Biochemist: We start with a 65-residue minibinder against the peptidase C39-like domain-containing protein from Pantanalinema sp. GBBB05.

The target sequence: MTEILLKDFPLLPQLDNEKHPYGSCNMTCVAMCLRFLGKSRSPAYAAKYPQLEDELQQRTEDNGWDRHDPQAMKRVAELYGVKDELLIVFGKDAIATAITKTIAHLKAGLPAITHTYLTQSGHIVCLSGVRLDSAGNPVQWHITDPYGEFYPDGYEKNYGGDPNLGKYWLSHSTFTRLILADGQYWVHLIK

The starting binder: MSEMEKNVRAYMKKYHPELTEEKLKMFIEFLKENGLKEFDPDSEDGMDQIEKVDHLFPEFLHALR

A model of the two together, with the target as the first chain:
Amino acid sequence: MTEILLKDFPLLPQLDNEKHPYGSCNMTCVAMCLRFLGKSRSPAYAAKYPQLEDELQQRTEDNGWDRHDPQAMKRVAELYGVKDELLIVFGKDAIATAITKTIAHLKAGLPAITHTYLTQSGHIVCLSGVRLDSAGNPVQWHITDPYGEFYPDGYEKNYGGDPNLGKYWLSHSTFTRLILADGQYWVHLIK
Amino acid sequence: MSEMEKNVRAYMKKYHPELTEEKLKMFIEFLKENGLKEFDPDSEDGMDQIEKVDHLFPEFLHALR
Repeated sequence: MTEILLKDFPLLPQLDNEKHPYGSCNMTCVAMCLRFLGKSRSPAYAAKYPQLEDELQQRTEDNGWDRHDPQAMKRVAELYGVKDELLIVFGKDAIATAITKTIAHLKAGLPAITHTYLTQSGHIVCLSGVRLDSAGNPVQWHITDPYGEFYPDGYEKNYGGDPNLGKYWLSHSTFTRLILADGQYWVHLIK
Repeated sequence: MSEMEKNVRAYMKKYHPELTEEKLKMFIEFLKENGLKEFDPDSEDGMDQIEKVDHLFPEFLHALR
């Protein structure tokens, strides 16, 4: 089994955000990727917002972008000098291709962000690693989750007291069930 | 019952139809303890309220163990 794990990938809790603590999983994931890639805060926004997550929410609002639109995540991330390759694909073959691209992206040491049904209406997390079998097929995915740690029977919230409460492995069967749920795969490949 | 409780009940019954009345009552009390004052999916803040309920529900289930 081959393990790919992004070294020192940051975990930022969403529940201490000033803006939308229950609805800021997306911008918190963008923030984690920007921190991982060493991107600088905007000086004007950093002067007002102690947390990058809240800076991202405000920049989205100031540009008139809908914070629920995956294009808003891409647009605000790219203001910081990264590329956000947004893939929203349907059907078995397109999903398999996008999964292959995701694995290659992680092998290159680069993070991804994906939509999940870890909650009923959807929840966004970072993909920060993958374990592959001897044939190169994914068997487990490393999640960095801004809400906390997922269990089959619920969640344990991260209020910011534990820098590792929200880093966990999901089996590929769980990934298939909860990330690929609608016959859809929605992923941002950040570089 | 309050409008918040009525709307939460309608939402939860739609997406969690197997949820018992006992657990639904307990979940509504859990939501109040976590500061949910309004729940109106059609309001300007409706999406934030939905996101809060959807995140708190798995936490509620975990706390029941």

How does it sit?

Structural biologist: Mostly along its third helix. Binder Asp48 and Glu51 face the target loops bearing His20, Tyr22, Arg67 and His68. Binder Asp54 and His55 meet the target's stretch from Thr119 to His123, and binder Pro58 through Arg65 run past its Tyr147 and Asp153 to Lys157. All structures and changes in binding here are computed, not measured.

Biochemist: Is p.Tyr15Phe + p.Asp48Asn a stronger or weaker binder than the start?

Structural biologist: Weaker, by prediction. Binder Tyr15 originally rests against target Gln120, while Asp48 hydrogen-bonds to target His20 and pairs with Arg67. The variant cannot be placed reliably. Losing the charge may matter, but so may losing the hydroxyl. The start remains the parent sequence, the best so far, on which we build.

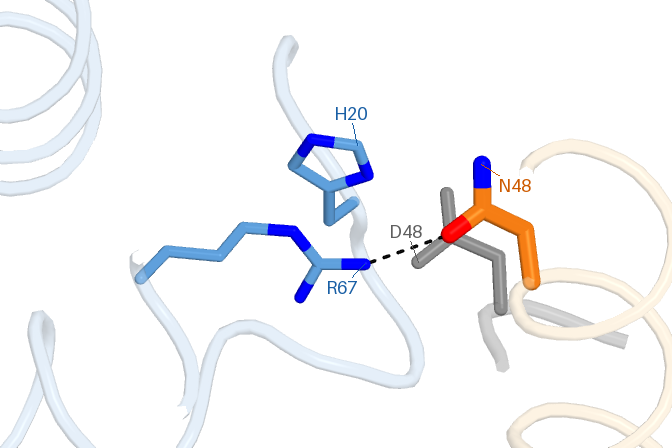
The p.Asp48Asn site, with the old side chain gray, the new one orange, and target His20 and Arg67 blue. The close-ups each come from a single predicted structure, whose polar contacts are dashed; the discussion ignores those that don't recur across predictions.

Biochemist: p.His55Asn + p.Glu59Asp would impair recognition of the target. True?

Structural biologist: True, as modelled. Binder His55 lies against target Tyr22, Thr119 and Tyr147 and hydrogen-bonds to His123; binder Glu59 reaches target Tyr147 and Lys157. Smaller side chains may fall short of these partners, though no dependable structure emerges to show it.

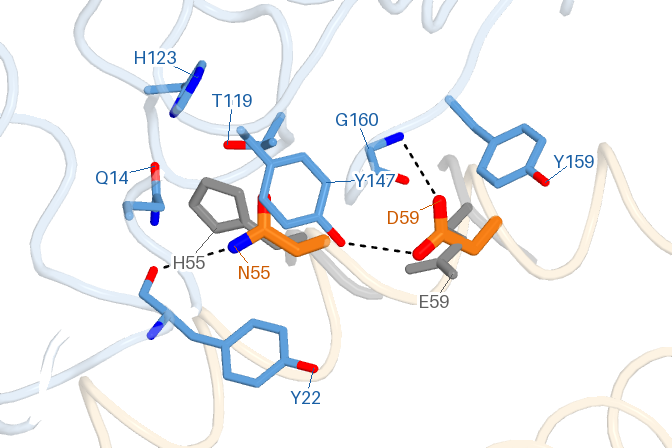
The p.His55Asn + p.Glu59Asp sites with target Tyr22, Thr119, His123 and Tyr147.

Biochemist: p.Tyr11Asn: keep or toss, binding-wise?

Structural biologist: Toss; predicted binding worsens. Tyr11, in the binder's first helix, only grazes target Gln120 and Ser121, and the variant's placement is uncertain. The contacts don't explain the loss.

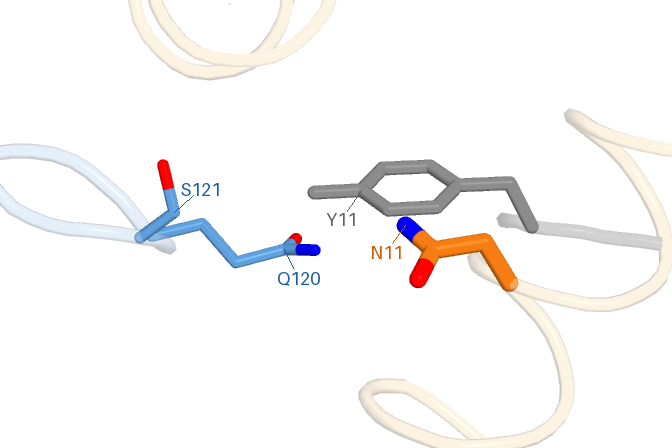
The p.Tyr11Asn site beside target Gln120 and Ser121.

Biochemist: Does p.Glu59Tyr bind more strongly or more weakly than the parent sequence?

Structural biologist: More weakly, the prediction says, and with no trustworthy binding arrangement. Tyrosine cannot reproduce the glutamate's salt bridge to target Lys157, and its ring may fit poorly where the carboxylate hydrogen-bonds to target Tyr147.

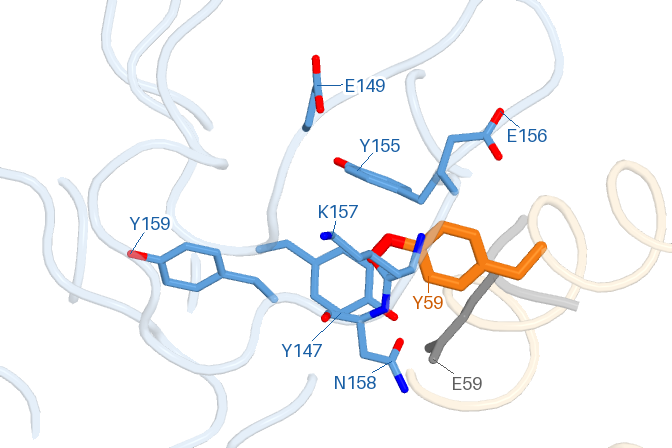
The p.Glu59Tyr site with target Tyr147, Tyr155 and Lys157.

Biochemist: p.Glu51Tyr would impair recognition. True?

Structural biologist: Not true; predicted recognition improves greatly, and this becomes the parent sequence. Like the glutamate, binder Tyr51 sits against target Tyr22 and Gly23 and hydrogen-bonds to His68. It gives up a salt bridge to target Arg67 but adds packing against His68. I infer that a broad ring between these loops is worth more than the charge pair.

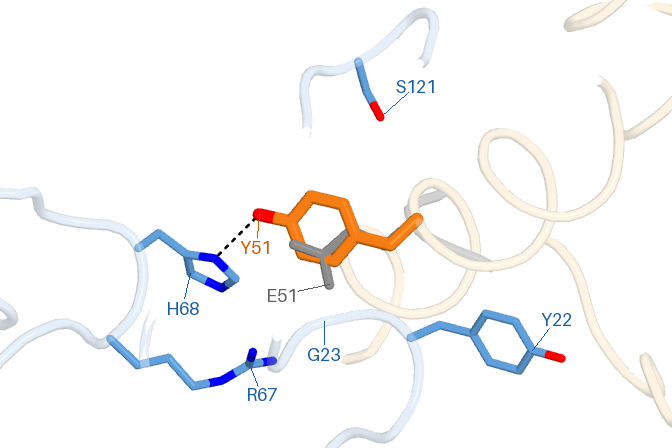
The p.Glu51Tyr site among target Tyr22, Gly23, Arg67 and His68.

Biochemist: And p.Tyr51Gln, keep or toss?

Structural biologist: Toss; computed binding drops. Glutamine still touches target Tyr22 but loses Gly23 and His68, hydrogen bond included. Farther along, binder His62 loses its packing against target Asp153. A flexible amide seems a poor substitute for the ring.

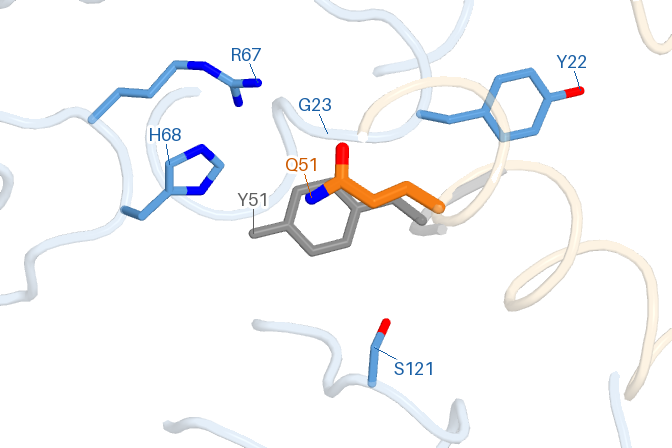
The p.Tyr51Gln site with target Tyr22, Gly23 and His68.

Biochemist: Is the p.Glu59Gln design stronger or weaker?

Structural biologist: It is predicted to be weaker. Glutamine preserves the hydrogen bond to target Tyr147 but loses both the salt bridge and the packing with Lys157. Binder Asn34, in the second helix, also lets go of that lysine. Since the side chain's size hardly changes, the negative charge probably matters.

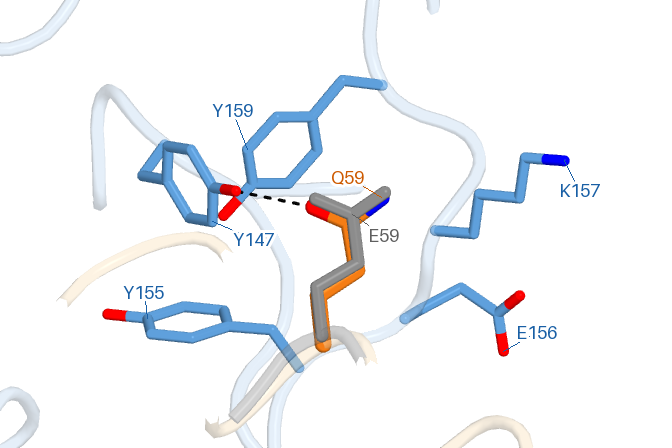
The p.Glu59Gln site near target Tyr147 and Lys157.

Biochemist: Is it true that p.Glu44Asp + p.Lys52Met would impair recognition?

Structural biologist: True, according to the prediction. Binder loop position 44 makes no lasting target contact with either acid, and position 52 leans on target Tyr22 as lysine or methionine. Binder His55 gains packing against target His123, while binder His62 loses its backbone hydrogen bond and packing with target Asp153. That loss may contribute, but I can't assign it to either replacement.

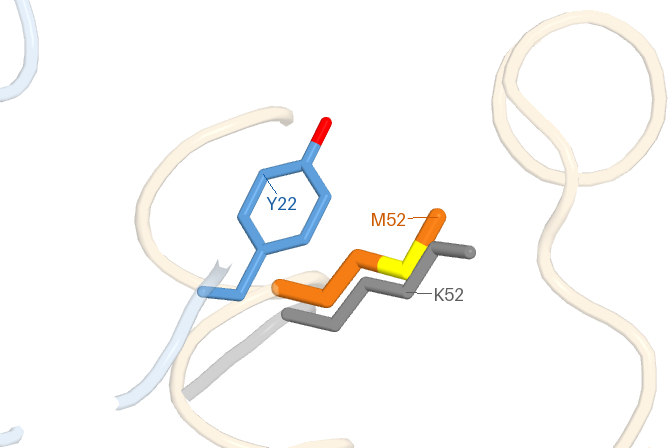
The p.Lys52Met site beside target Tyr22.

Biochemist: p.Tyr51Met + p.Leu61Asp: keep or toss?

Structural biologist: Toss; modelled binding is far worse. Methionine retains target Tyr22 and Gly23 but loses His68. Binder Leu61 only brushes target Asp153, and its replacement makes no stable contact, perhaps because the acids repel. Target Lys157 loses its bonds to binder Asn34 and Glu59, and binder His62 trades its backbone bond with target Asp153 for a hydrogen bond to Glu156. Either replacement, or both, could be responsible.

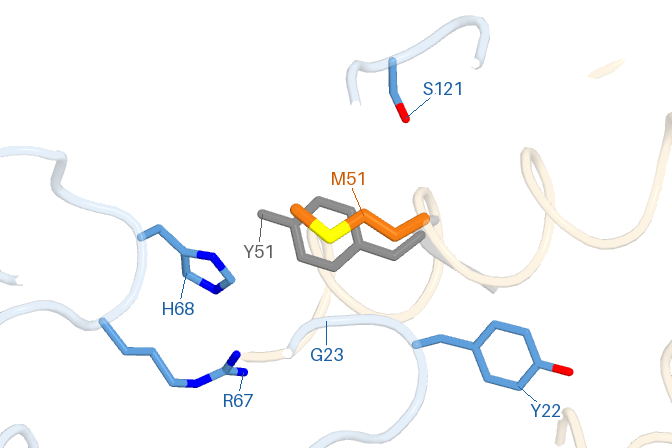
The p.Tyr51Met site with target Tyr22, Gly23 and His68.

Biochemist: Is p.Lys52Met + p.His55Phe stronger or weaker than the parent sequence?

Structural biologist: Stronger, as predicted here, so both replacements carry forward. Binder Met52 keeps the contact with target Tyr22. Phe55 retains target Tyr22, Thr119 and Tyr147, swaps the hydrogen bond to His123 for packing, and adds Tyr155. This largely aromatic patch plausibly prefers a nonpolar ring, although phenylalanine is never tested alone. Some contacts lapse, including hydrogen bonds from binder Asn34 and the Pro58 backbone to target Lys157 and Tyr155, respectively.

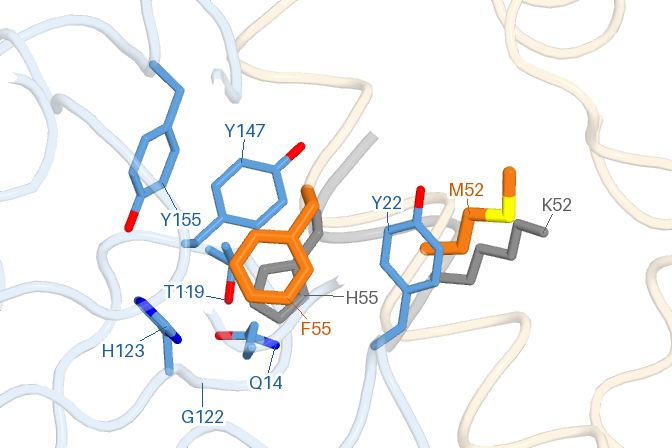
The p.Lys52Met + p.His55Phe sites with target Tyr22, Thr119, His123, Tyr147 and Tyr155.

Biochemist: p.Glu59Arg would impair recognition. True?

Structural biologist: True; recognition is expected to suffer. In this parent sequence, Glu59 hydrogen-bonds to target Tyr147 and nestles against it, Tyr155 and Lys157. Arginine merely skims Tyr147, and its positive charge is probably unwelcome near the lysine. Elsewhere, binder Arg65 loses its salt bridge to target Asp153, and binder Glu44 meets target His68 but also nears the like-charged Asp66.

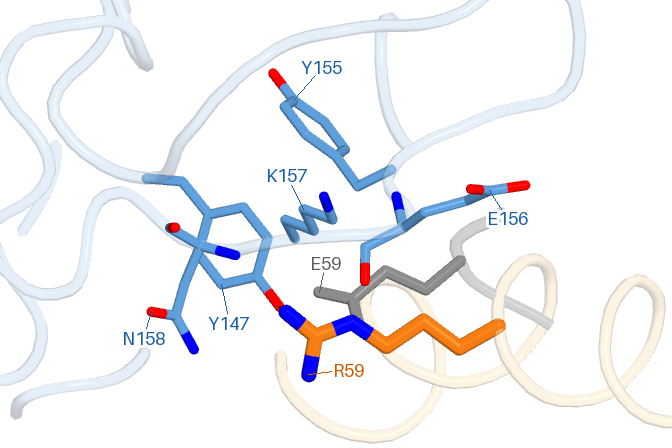
The p.Glu59Arg site with target Tyr147, Tyr155 and Lys157.

Biochemist: Do we keep or toss p.Asp54Tyr + p.Pro58His?

Structural biologist: Toss; predicted binding falls sharply. Binder Asp54 hydrogen-bonds to the backbone and side chain of target Ser121, and Pro58 rests on target Gly154. The variant sits differently, with Tyr54 against target Asp66, His68, Asp69, Pro70 and Trp186, and His58 against target Ile88, Gln184 and Trp186. The original arrangement may not tolerate the added bulk or the lost serine bonds, and new contacts need not mean a better fit.

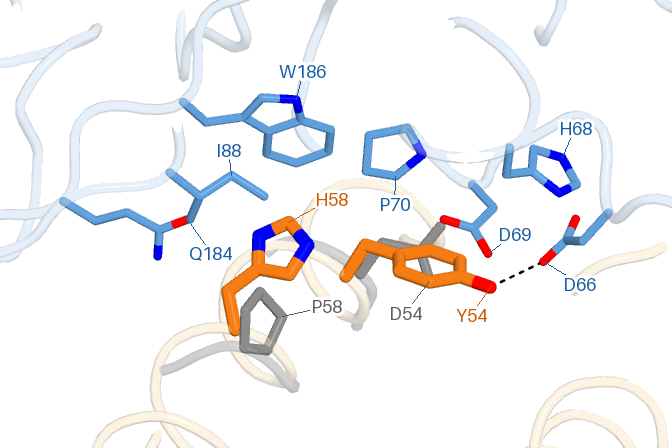
The p.Asp54Tyr + p.Pro58His sites, with the old binder overlaid on the new pose, near target Asp66, His68, Gln184 and Trp186.

Biochemist: Does p.His16Asn make a stronger or weaker binder?

Structural biologist: Weaker in the model. Either residue in this binder loop hardly reaches target Gln120. Binder Asn34 and Glu59 regain bonds to target Lys157, while Glu59 loses packing against target Tyr147 and Tyr155, and binder His62 against target Glu156. These mixed, indirect shifts offer no clear explanation.

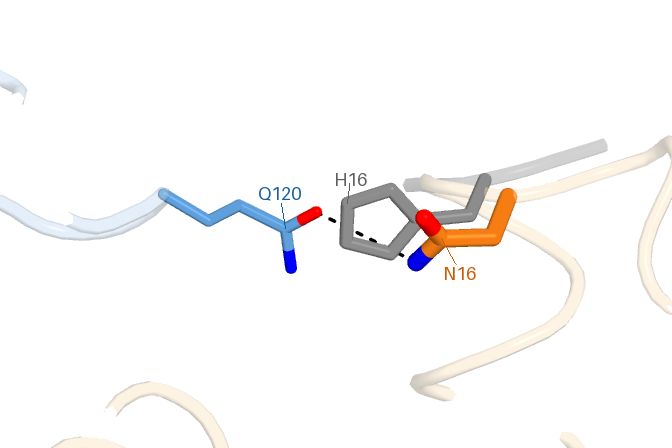
The p.His16Asn site beside target Gln120.

Biochemist: p.His62Lys would impair recognition. True?

Structural biologist: True, as computed. Binder His62 hydrogen-bonds to target Asp153 and lies along Gly154, Tyr155 and Glu156. Lysine holds on to only Tyr155 and Glu156, forming no salt bridge despite the nearby acids. Histidine's shape and hydrogen bonding seem more useful here than a positive charge.

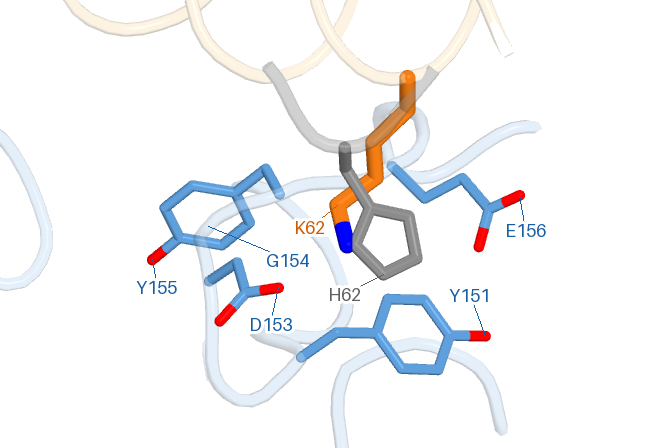
The p.His62Lys site with target Asp153, Gly154, Tyr155 and Glu156.

Biochemist: p.Tyr11Thr: keep or toss?

Structural biologist: Toss; binding is expected to worsen. The tyrosine's glancing contact with target Gln120 disappears, which explains little. Since asparagine also fares worse here, the ring may support the binder's own fold, but that is conjecture.

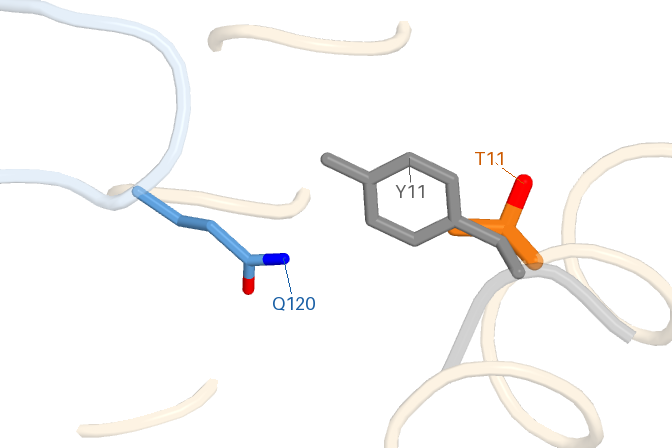
The p.Tyr11Thr site near target Gln120.

Biochemist: Is p.Pro58Leu stronger or weaker than the parent sequence?

Structural biologist: Stronger, by prediction, so it stays. Where proline touches only target Gly154, leucine also reaches Thr119 and Tyr155, and the backbone hydrogen bond with Tyr155 returns. So do binder Glu59's salt bridge to target Lys157, binder His62's backbone bond to target Asp153, and binder Asp48's packing against target His20. Leucine probably fills the space better, and removing proline may also relax the helix.

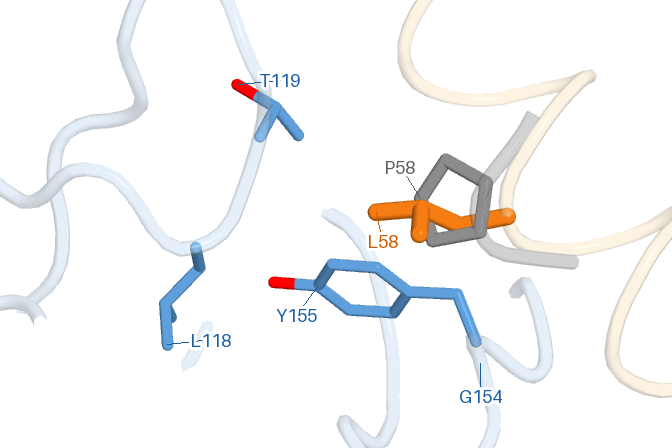
The p.Pro58Leu site with target Thr119, Gly154 and Tyr155.

Biochemist: Which design comes out best overall?

Structural biologist: The one carrying p.Glu51Tyr + p.Lys52Met + p.His55Phe + p.Pro58Leu. It is predicted to bind far better than the start, and its interface is modelled with confidence.

Its sequence: MSEMEKNVRAYMKKYHPELTEEKLKMFIEFLKENGLKEFDPDSEDGMDQIYMVDFLFLEFLHALR

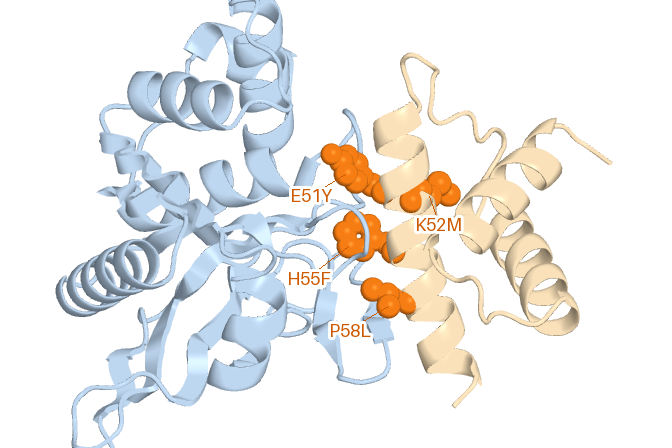
The whole final complex, with the target pale blue, the binder pale orange, and side chains that differ from the start as orange spheres.

Biochemist: So what does this target want from a binder?

Structural biologist: The predictions favor a helix with aromatic and nonpolar side chains along its middle. That means tyrosine at 51 against target Tyr22 and Gly23, phenylalanine at 55 in the aromatic patch, and leucine at 58 against target Thr119, Gly154 and Tyr155. Methionine at 52 accompanies them, with no evidence that it helps alone.

Around those, they favor keeping the binder's polar contacts: Glu59 with target Tyr147 and Lys157, and His62 along target Asp153 to Tyr155. Binder Asp48, at target His20 and Arg67, and binder Asp54, at target Ser121, also look worth keeping, though each is changed only alongside another replacement. Binder Arg65 pairs with target Asp153 but goes untested.

They argue against neutralizing or reversing the charge at binder position 59, giving up the rings at 51 or 62, and enlarging 54 and 58 together with aromatic residues. They also favor leaving binder Tyr11 and His16 alone, however little those touch the target.